Student: The target is a protein-tyrosine-phosphatase from Aphanomyces, and the binder is a 65-residue minibinder.

Target sequence: MPKHRKSKFVRREDSSFWHVITMPIAAQRSLRLDDTMSSFAVQHDVTKILDGLYVGGRGVVDDLMAIQSLGITHVVNCTEDIPNFFDDTLEYLRVPVPDDPESPIDEYFPVVVHFIQNARDKGQTCLVHCSHGMSRSATFILVYLIERHGMSVLEALQYTRTLRPVISPNVGFMSKLLDLERHTHQLCSVDLQKYRKDRFAAIEELVMLSPANERVVDA

Starting binder: MTKEEERVKMAKEILPGFDNEKIELVLAVMMIELKKYKKENGELSEEEQIEFMQEFLEEVKEKNQ

A model of the two together, with the target as the first chain:
């Protein structure tokens, strides 16, 4: 008998994040070593959102050569516990917030948006990271897109999830994004109650919606 | 319990060494894979979805050795 049971559910392609959730990274699933930028981004858990803007987890943060090969000169570190490994070489902004619905992440929205915008205005490149690049850092990417690119929350989610499918802010952060959207654009593009009930199922439905289905909130 | 809370409980039982943030990443990937599977193979019953999730989590456990 084989050592492992065959799967009842045959999956045709693994998610790009399969390598991140399996430990150690399976050698049989590695991309070719000479496919440098695609393989490099997967190995280091980073995703390009715009020219001069990356989001990611902790996979790259202690590798200066990798950071510099991506052109990153500015780092927003959205954690309390991960060091700023190269603070003598890179420009850091520390945002020490837990991934917790009660976290006051919105207090940092202005300073993070200004930090990103300053870097990009100079033709430089910013990485926004947390532990896994799915909630804290993702929230700041969404804030930046909402404020500087005129996107609704739904549009920003749809755009970013085509690039990094695991982006899924916690329900407290989603509430703060919707507050921002309401104040900035007079919109409410996401049903918070549905998101609260089943975040991961709700967000999978959201990425299939047309942006024309967005709600406008009178207030 | 919400469905998300049930999934968290299942994942923590199968992956007891994973911290809360890694559990959430695993669940995000799992739900992406479940949706992809249903799109390609048709809808699943509630029982079949639970089986899918258990198999996914057991595979993560095996690969994480």
């Amino acid at each position: 008998m084989p050592k492992h049971r065959k799967s009842k559910f045959v999956r045709r392609e693994d998610s790009s994040f399969w390598h991140v959730i399996t430990m150690p990274i399976a050698a049989q699933r590695s991309l070719r070593l000479d496919d440098t930028m695609s393989s490099f981004a997967v190995q280091h858990d980073v995703t390009k959102i715009l020219d001069g803007l990356y989001v990611g987890g902790r996979g790259v943060v202690d590798d200066l050569m990798a950071i510099q090969s991506l052109g990153i000169t500015h780092v927003v570190n959205c954690t309390e516990d991960i060091p700023n490994f190269f603070d003598d070489t890179l420009e850091y902004l520390r945002v020490p917030v837990p991934d917790d619905p009660e976290s006051p992440i919105d207090e940092y929205f202005p300073v993070v948006v200004h930090f990103i915008q300053n870097a990009r205005d100079k033709g430089q490149t910013c990485l926004v990271h947390c532990s896994h690049g799915m909630s804290r850092s993702a929230t700041f990417i969404l804030v930046y897109l909402i404020e500087r690119h005129g996107m609704s929350v739904l549009e920003a989610l749809q755009y970013t999830r085509t690039l990094r499918p695991v982006i899924s802010p916690n329900v407290g952060f989603m509430s703060k994004l919707l507050d921002l959207e309401r104040h900035t654009h007079q919109l409410c593009s996401v049903d918070l109650q549905k998101y609260r009930k089943d975040r991961f199922a709700a967000i999978e439905e959201l990425v299939m919606l047309s942006p024309a289905n967005e709600r406008v909130v009178d207030a | 319990m919400t469905k998300e809370e049930e999934r968290v409980k299942m994942a923590k039982e199968i992956l007891p060494g994973f911290d809360n943030e890694k559990i959430e990443l695993v669940l995000a990937v799992m739900m992406i894979e479940l949706k992809k599977y249903k799109k390609e193979n048709g809808e699943l019953s509630e029982e079949e979805q639970i089986e899918f999730m258990q198999e996914f989590l057991e595979e993560v456990k095996e690969k994480n050795q």

What is the site like?

Tutor: All structures and binding effects discussed here are computed, with none measured. The target offers nonpolar surface at Phe9, at Trp18 and Ile21, and across Met134, Pro165, Val166 and Phe200. Polar residues accompany it, including Asp99, His132, Arg136, Asp198 and Arg199. The binder's second helix runs across much of this site, its first helix meets target Asp198 and Arg199, and its third covers target Phe9 and Trp18.

Student: Each variant is built on the best design so far, the template, and compared with it. What happens when the starting binder takes p.Lys3Tyr/p.Glu59Ile?

Tutor: Binder Lys3, in the first helix, only grazes target Lys197 and Asp198. Glu59, in the third, forms a salt bridge with target Arg11 and rests against Trp18. Predicted binding is weaker, and the variant has no reliable placement on the target. Isoleucine cannot keep the salt bridge, which may contribute, but either mutation could be responsible.

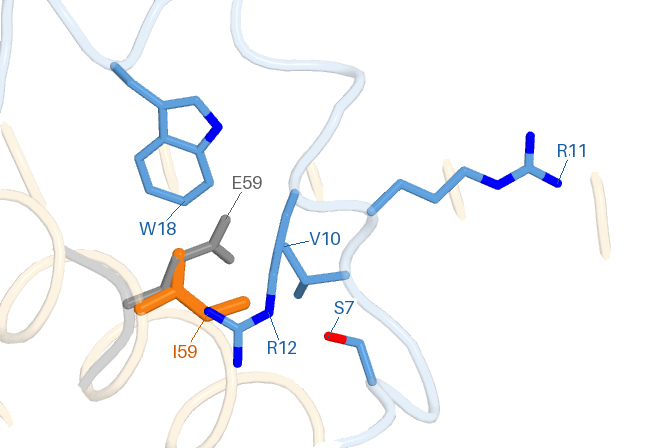
Binder p.Glu59Ile near target Arg11 and Trp18, with the old side chain in gray, the new one in orange and target residues in blue. Each close-up shows one of several predicted models, with close polar atoms joined by dashes; some don't hold up in repeat predictions, and the text doesn't count them.

Student: How about p.Glu21His/p.Val29Gln/p.Glu33Gln?

Tutor: All three lie in the binder's second helix. Glu21 pairs with target Arg136 and hydrogen-bonds to Ser131, though it sits near the like charge of Asp99. Val29 contacts target Ile21, while Glu33 pairs with target Arg11 and hydrogen-bonds to the Ser15 backbone. The combination is predicted to be damaging. Its new contacts are too uncertain to read, but removing two salt bridges while making a nonpolar contact polar is a plausible cost.

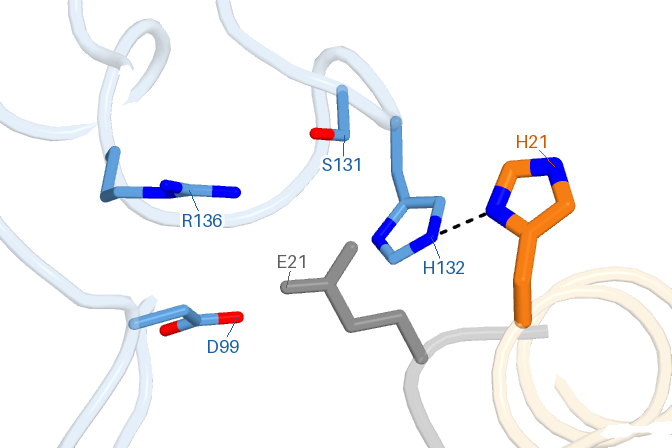
Binder p.Glu21His with target Asp99, Ser131, His132 and Arg136.

Student: What does p.Glu21Asn/p.Glu51Tyr do?

Tutor: Binder Glu21 has that bridge to target Arg136, and Glu51, in the third helix, pairs with target Lys8 and lies against Phe9. Here predicted binding is weaker, with no trustworthy arrangement of the complex. Both mutations remove an acid facing a basic target residue, so lost charge pairing may be the cause.

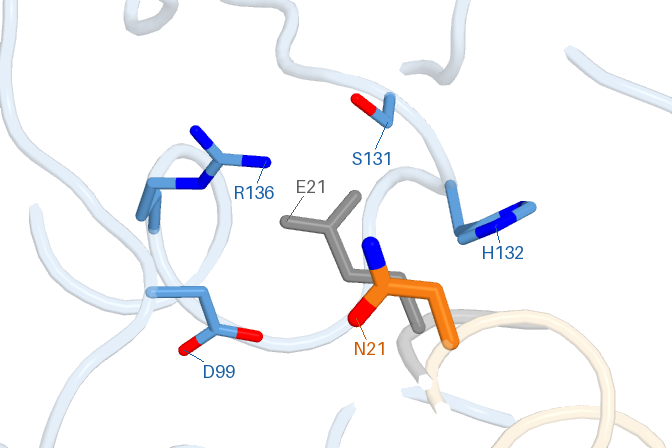
Binder p.Glu21Asn beside target Asp99, Ser131, His132 and Arg136.

Student: And p.Glu4Arg/p.Tyr37Phe?

Tutor: Binder Glu4, in the first helix, forms a salt bridge and a backbone hydrogen bond with target Arg199, close to Asp198. Tyr37, in the second, leans on target Phe9 and Val10. This pair is predicted to be damaging, and where the binder would sit is unclear. The new arginine might repel target Arg199, although the loss of the tyrosine hydroxyl could also matter.

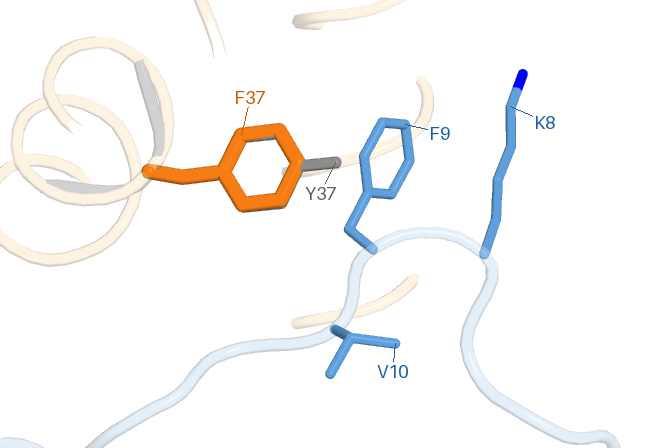
Binder p.Tyr37Phe overlaid on the template's pose, with target Lys8, Phe9 and Val10.

Student: What comes of p.Asn64Phe?

Tutor: Binder Asn64, at the end of the third helix, makes only glancing contact with the target from Ile21 to Pro24. With phenylalanine, predicted binding is weaker. No dependable structure emerges to explain it, though a bulky nonpolar ring may be a poor fit for this edge of the interface.

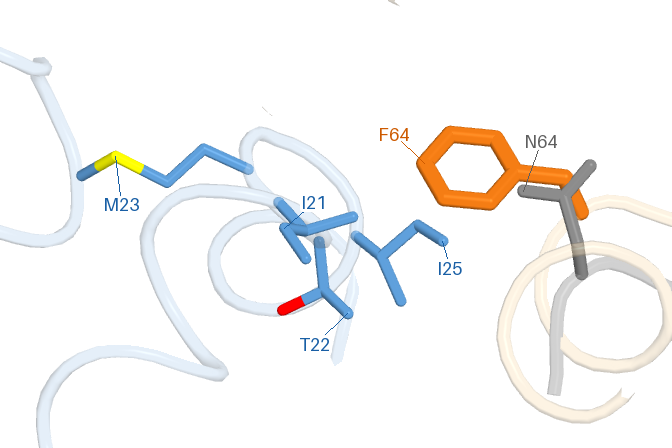
Binder p.Asn64Phe near target Ile21, Thr22, Met23 and Ile25.

Student: How does p.Glu4Trp/p.Leu25Ser/p.Lys63Leu fare?

Tutor: Binder Glu4 pairs with target Arg199. Leu25, in the second helix, nestles among target Val20, Ile21, His132, Met134 and Val166, and Lys63, in the third, lies along target Trp18 and Thr22. The variant is predicted to be damaging and cannot be positioned with confidence. Small, polar serine probably leaves the space around position 25 underfilled, but the other mutations may share the blame.

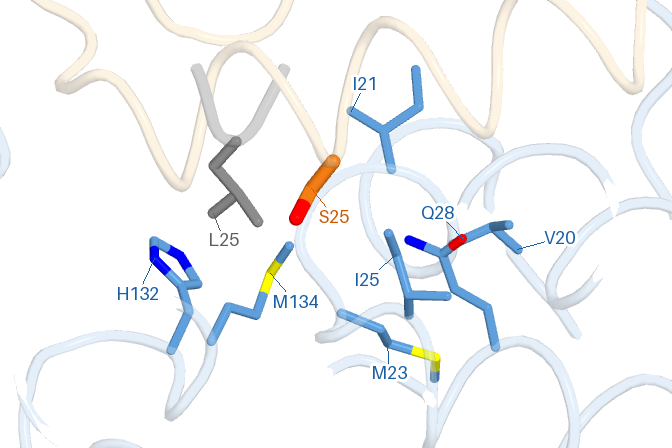
Binder p.Leu25Ser among target Val20, Ile21, His132 and Met134.

Student: What about p.Asp19Val?

Tutor: Binder Asp19 sits in the loop before the second helix and has no lasting contact with the target. Predicted binding is weaker, and the bound arrangement is uncertain. Contacts do not explain this. Aspartate often stabilizes turns and helix starts, so the effect may be on the binder's own shape.

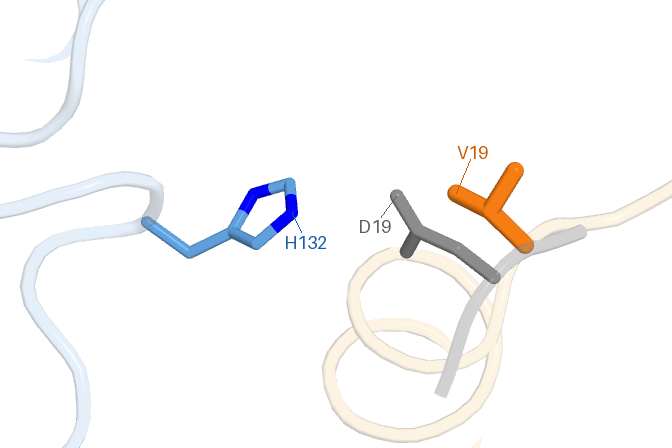
Binder p.Asp19Val with target His132.

Student: And p.Glu21Asn/p.Leu25Met/p.Glu40Arg?

Tutor: Along the binder's second helix, Glu21 bridges to target Arg136, Leu25 fills the space by target His132 and Met134, and Glu40 just brushes target Arg12. These mutations are predicted to be damaging, so the starting binder remains the template. No new contacts can be assigned reliably. Position 21 again loses its acid, which makes it a suspect without isolating it.

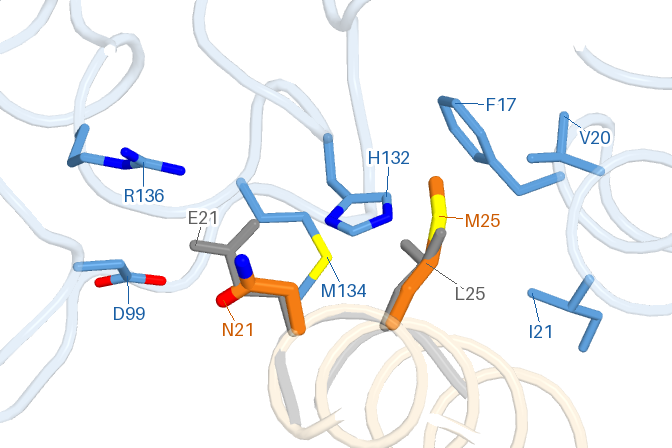
Binder p.Glu21Asn/p.Leu25Met with target Ile21, Asp99, His132, Met134 and Arg136.

Student: What happens with p.Leu25Tyr?

Tutor: Binder Leu25 touches target Val20, Ile21, His132, Met134 and Val166. With tyrosine, predicted binding is much stronger, and this variant becomes the template. Tyr25 settles against target His132 and Met134. Nearby, binder Lys22 gains contact with target Thr22 and a hydrogen bond to the Ile21 backbone, and binder Ala28 reaches target Met134. Binder Glu24 is no longer close to target Asp99, while binder Val26 and Leu27 lose their contacts with target Ile21 and Phe200, respectively. The aromatic ring probably suits histidine and methionine neighbours and may reseat the helix, so fit seems to matter more than breadth of contact.

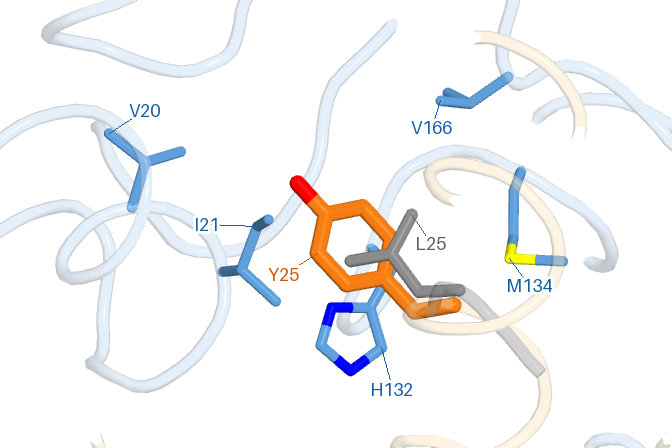
Binder p.Leu25Tyr among target Val20, Ile21, His132, Met134 and Val166.

Student: What does p.Glu48Val do to that template?

Tutor: Binder Glu48, in the third helix, rests on target Phe9. The mutation is predicted to be tolerated, with little change, and is not carried forward. Valine keeps the Phe9 contact. Binder Glu40 gains a salt bridge to target Arg11, while binder Leu44 loses its packing with target Phe9, as does binder Glu55 with target Ser7 and Lys8. These shifts may cancel, and the charge at position 48 seems dispensable.

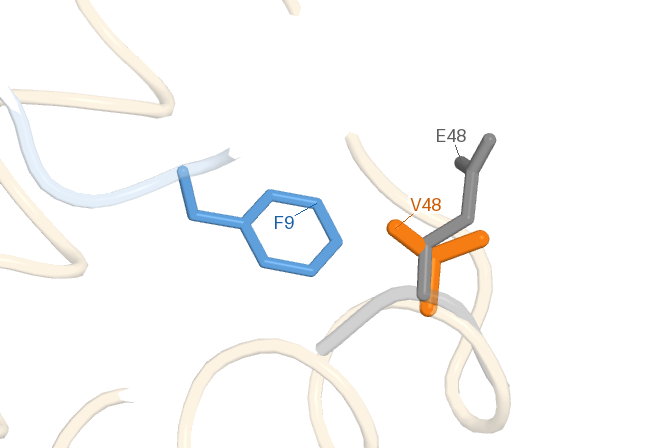
Binder p.Glu48Val beside target Phe9.

Student: How about p.Glu24Asp?

Tutor: Binder Glu24, in the second helix, forms a salt bridge with target Arg199. Shortening it is predicted to be advantageous, and Asp24 joins the template. It keeps the bridge and adds contact with target Met134, despite approaching the like charge of Asp99. A shorter, less flexible acid may hold the same pairing in a snugger geometry.

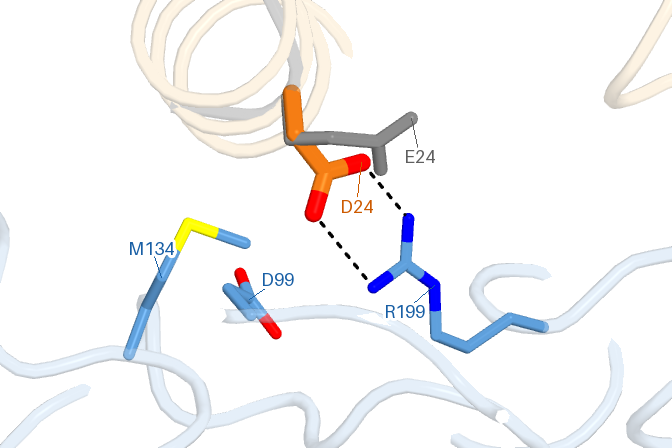
Binder p.Glu24Asp with target Asp99, Met134 and Arg199.

Student: And p.Ala28Gly/p.Ile32Val?

Tutor: In the middle of the binder's second helix, Ala28 contacts target Met134 and Phe200, and Ile32 contacts target Pro165 and Val166. Predicted binding is stronger, so the template takes both. Gly28 only skims target Val166 and Phe200, Val32 retains Pro165, and binder Tyr25 now reaches target Val166. Binder residues 2 to 4 lose some packing against target residues 197 to 199. Smaller side chains may let the helix settle around the tyrosine, offsetting glycine's usual cost to a helix, but neither mutation can be credited alone.

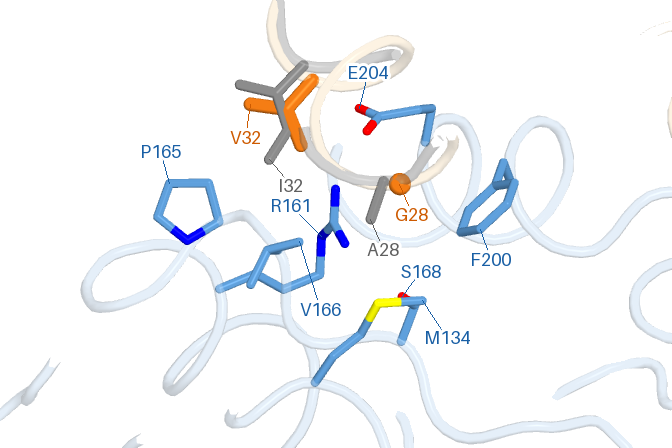
Binder p.Ala28Gly/p.Ile32Val facing target Met134, Pro165, Val166 and Phe200.

Student: What is the effect of p.Glu4His?

Tutor: In this template, binder Glu4 hydrogen-bonds to the backbone of target Arg199 and lies near the acidic Asp198. Predicted binding is essentially unchanged, and the template stays as it is. His4 lies against target Asp198 and Phe200, and binder Leu27 regains contact with that phenylalanine. New packing and reduced repulsion may roughly balance the lost hydrogen bond.

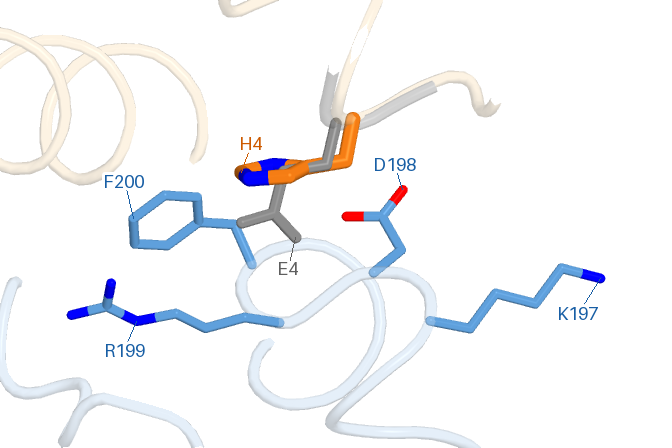
Binder p.Glu4His near target Lys197, Asp198, Arg199 and Phe200.

Student: What about p.Glu4His/p.Lys22Ser/p.Lys35Glu?

Tutor: Binder Glu4 has the contacts just described. In the second helix, Lys22 touches target Thr22 near the like charge of Arg58, and Lys35 forms a salt bridge with target Glu204. The set is predicted to be advantageous, and all three enter the template. His4 again meets target Asp198 and Phe200, Ser22 contacts target Ile25, and Glu35 still touches target Glu204 without the bridge. Binder Leu27 regains target Phe200, and binder Asp24 is no longer near target Asp99. Since His4 alone changes little, the gain probably involves one or both of its companions. Relief of repulsion from target Arg58 is plausible, whereas the contacts suggest no benefit from Glu35.

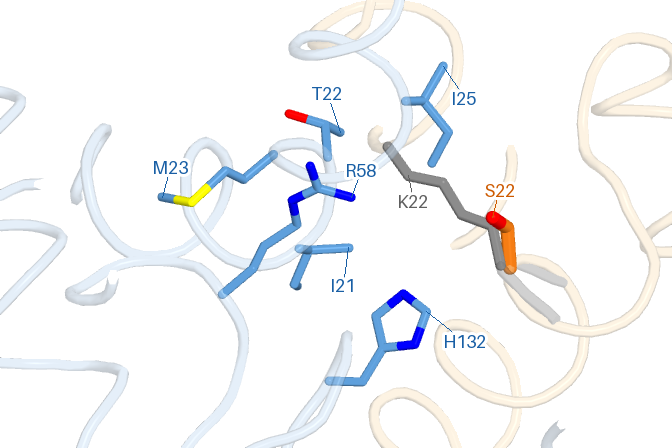
Binder p.Lys22Ser with target Ile21, Thr22, Ile25 and Arg58.

Student: How does p.Thr2Gln/p.Glu21Asn fare?

Tutor: Binder Thr2, ahead of the first helix, hardly reaches target Lys197. Glu21 lies against target Asp99 and His132 and still pairs with Arg136. Predicted binding is weaker, so neither mutation is kept. Gln2 has no persistent target contact, Asn21 only grazes target Asp99 and His132, and binder Asp24 is back near that aspartate. Losing the Arg136 bridge is the likeliest cause. That fits every variant replacing Glu21, although each carries other mutations too.

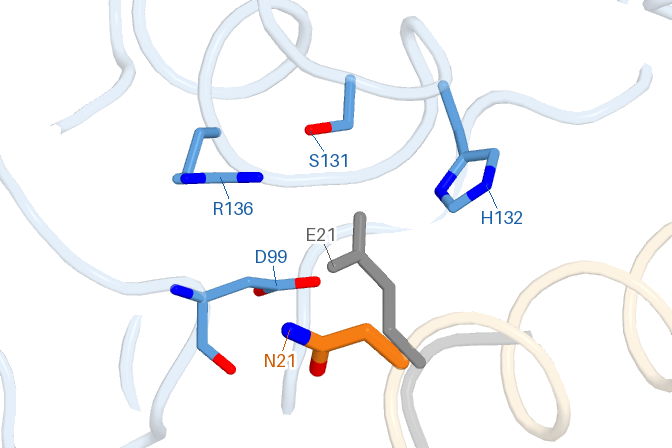
Binder p.Glu21Asn with target Asp99, Ser131, His132 and Arg136.

Student: Which design is best overall?

Tutor: It is the template carrying p.Glu4His/p.Lys22Ser/p.Glu24Asp/p.Leu25Tyr/p.Ala28Gly/p.Ile32Val/p.Lys35Glu. Its predicted binding is much stronger than the starting binder's, and its interface is modelled with confidence.

Final binder: MTKHEERVKMAKEILPGFDNESIDYVLGVMMVELEKYKKENGELSEEEQIEFMQEFLEEVKEKNQ

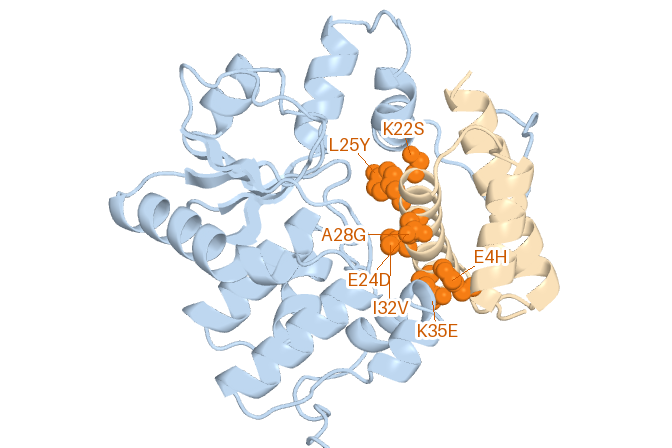
The whole final complex, with the target in pale blue, the binder in pale orange and side chains that differ from the start as orange spheres.

Student: So what does this target want from a binder?

Tutor: The predictions most clearly favor tyrosine at binder position 25, against target Ile21, His132, Met134 and Val166. Beside it they favor two acids, Glu21 for target Arg136 and the shorter Asp24 for target Arg199. Small residues at binder positions 28 and 32 are favored as a pair, and Ser22 in company with His4 and Glu35.

Nonpolar contacts carry much of the remaining modelled interface. Binder Leu27 and Met31 cover target Phe200, binder Tyr37 and Phe52 meet target Phe9, and binder Phe56 and Val60 lie on target Trp18.

The predictions argue against valine at binder position 19 and phenylalanine at 64, even though the original residues there make little or no contact in the starting complex. With less certainty, because the evidence comes from combined mutations, they also argue against a small polar residue at 25 and against removing acids that face the target's basic residues, above all binder Glu21.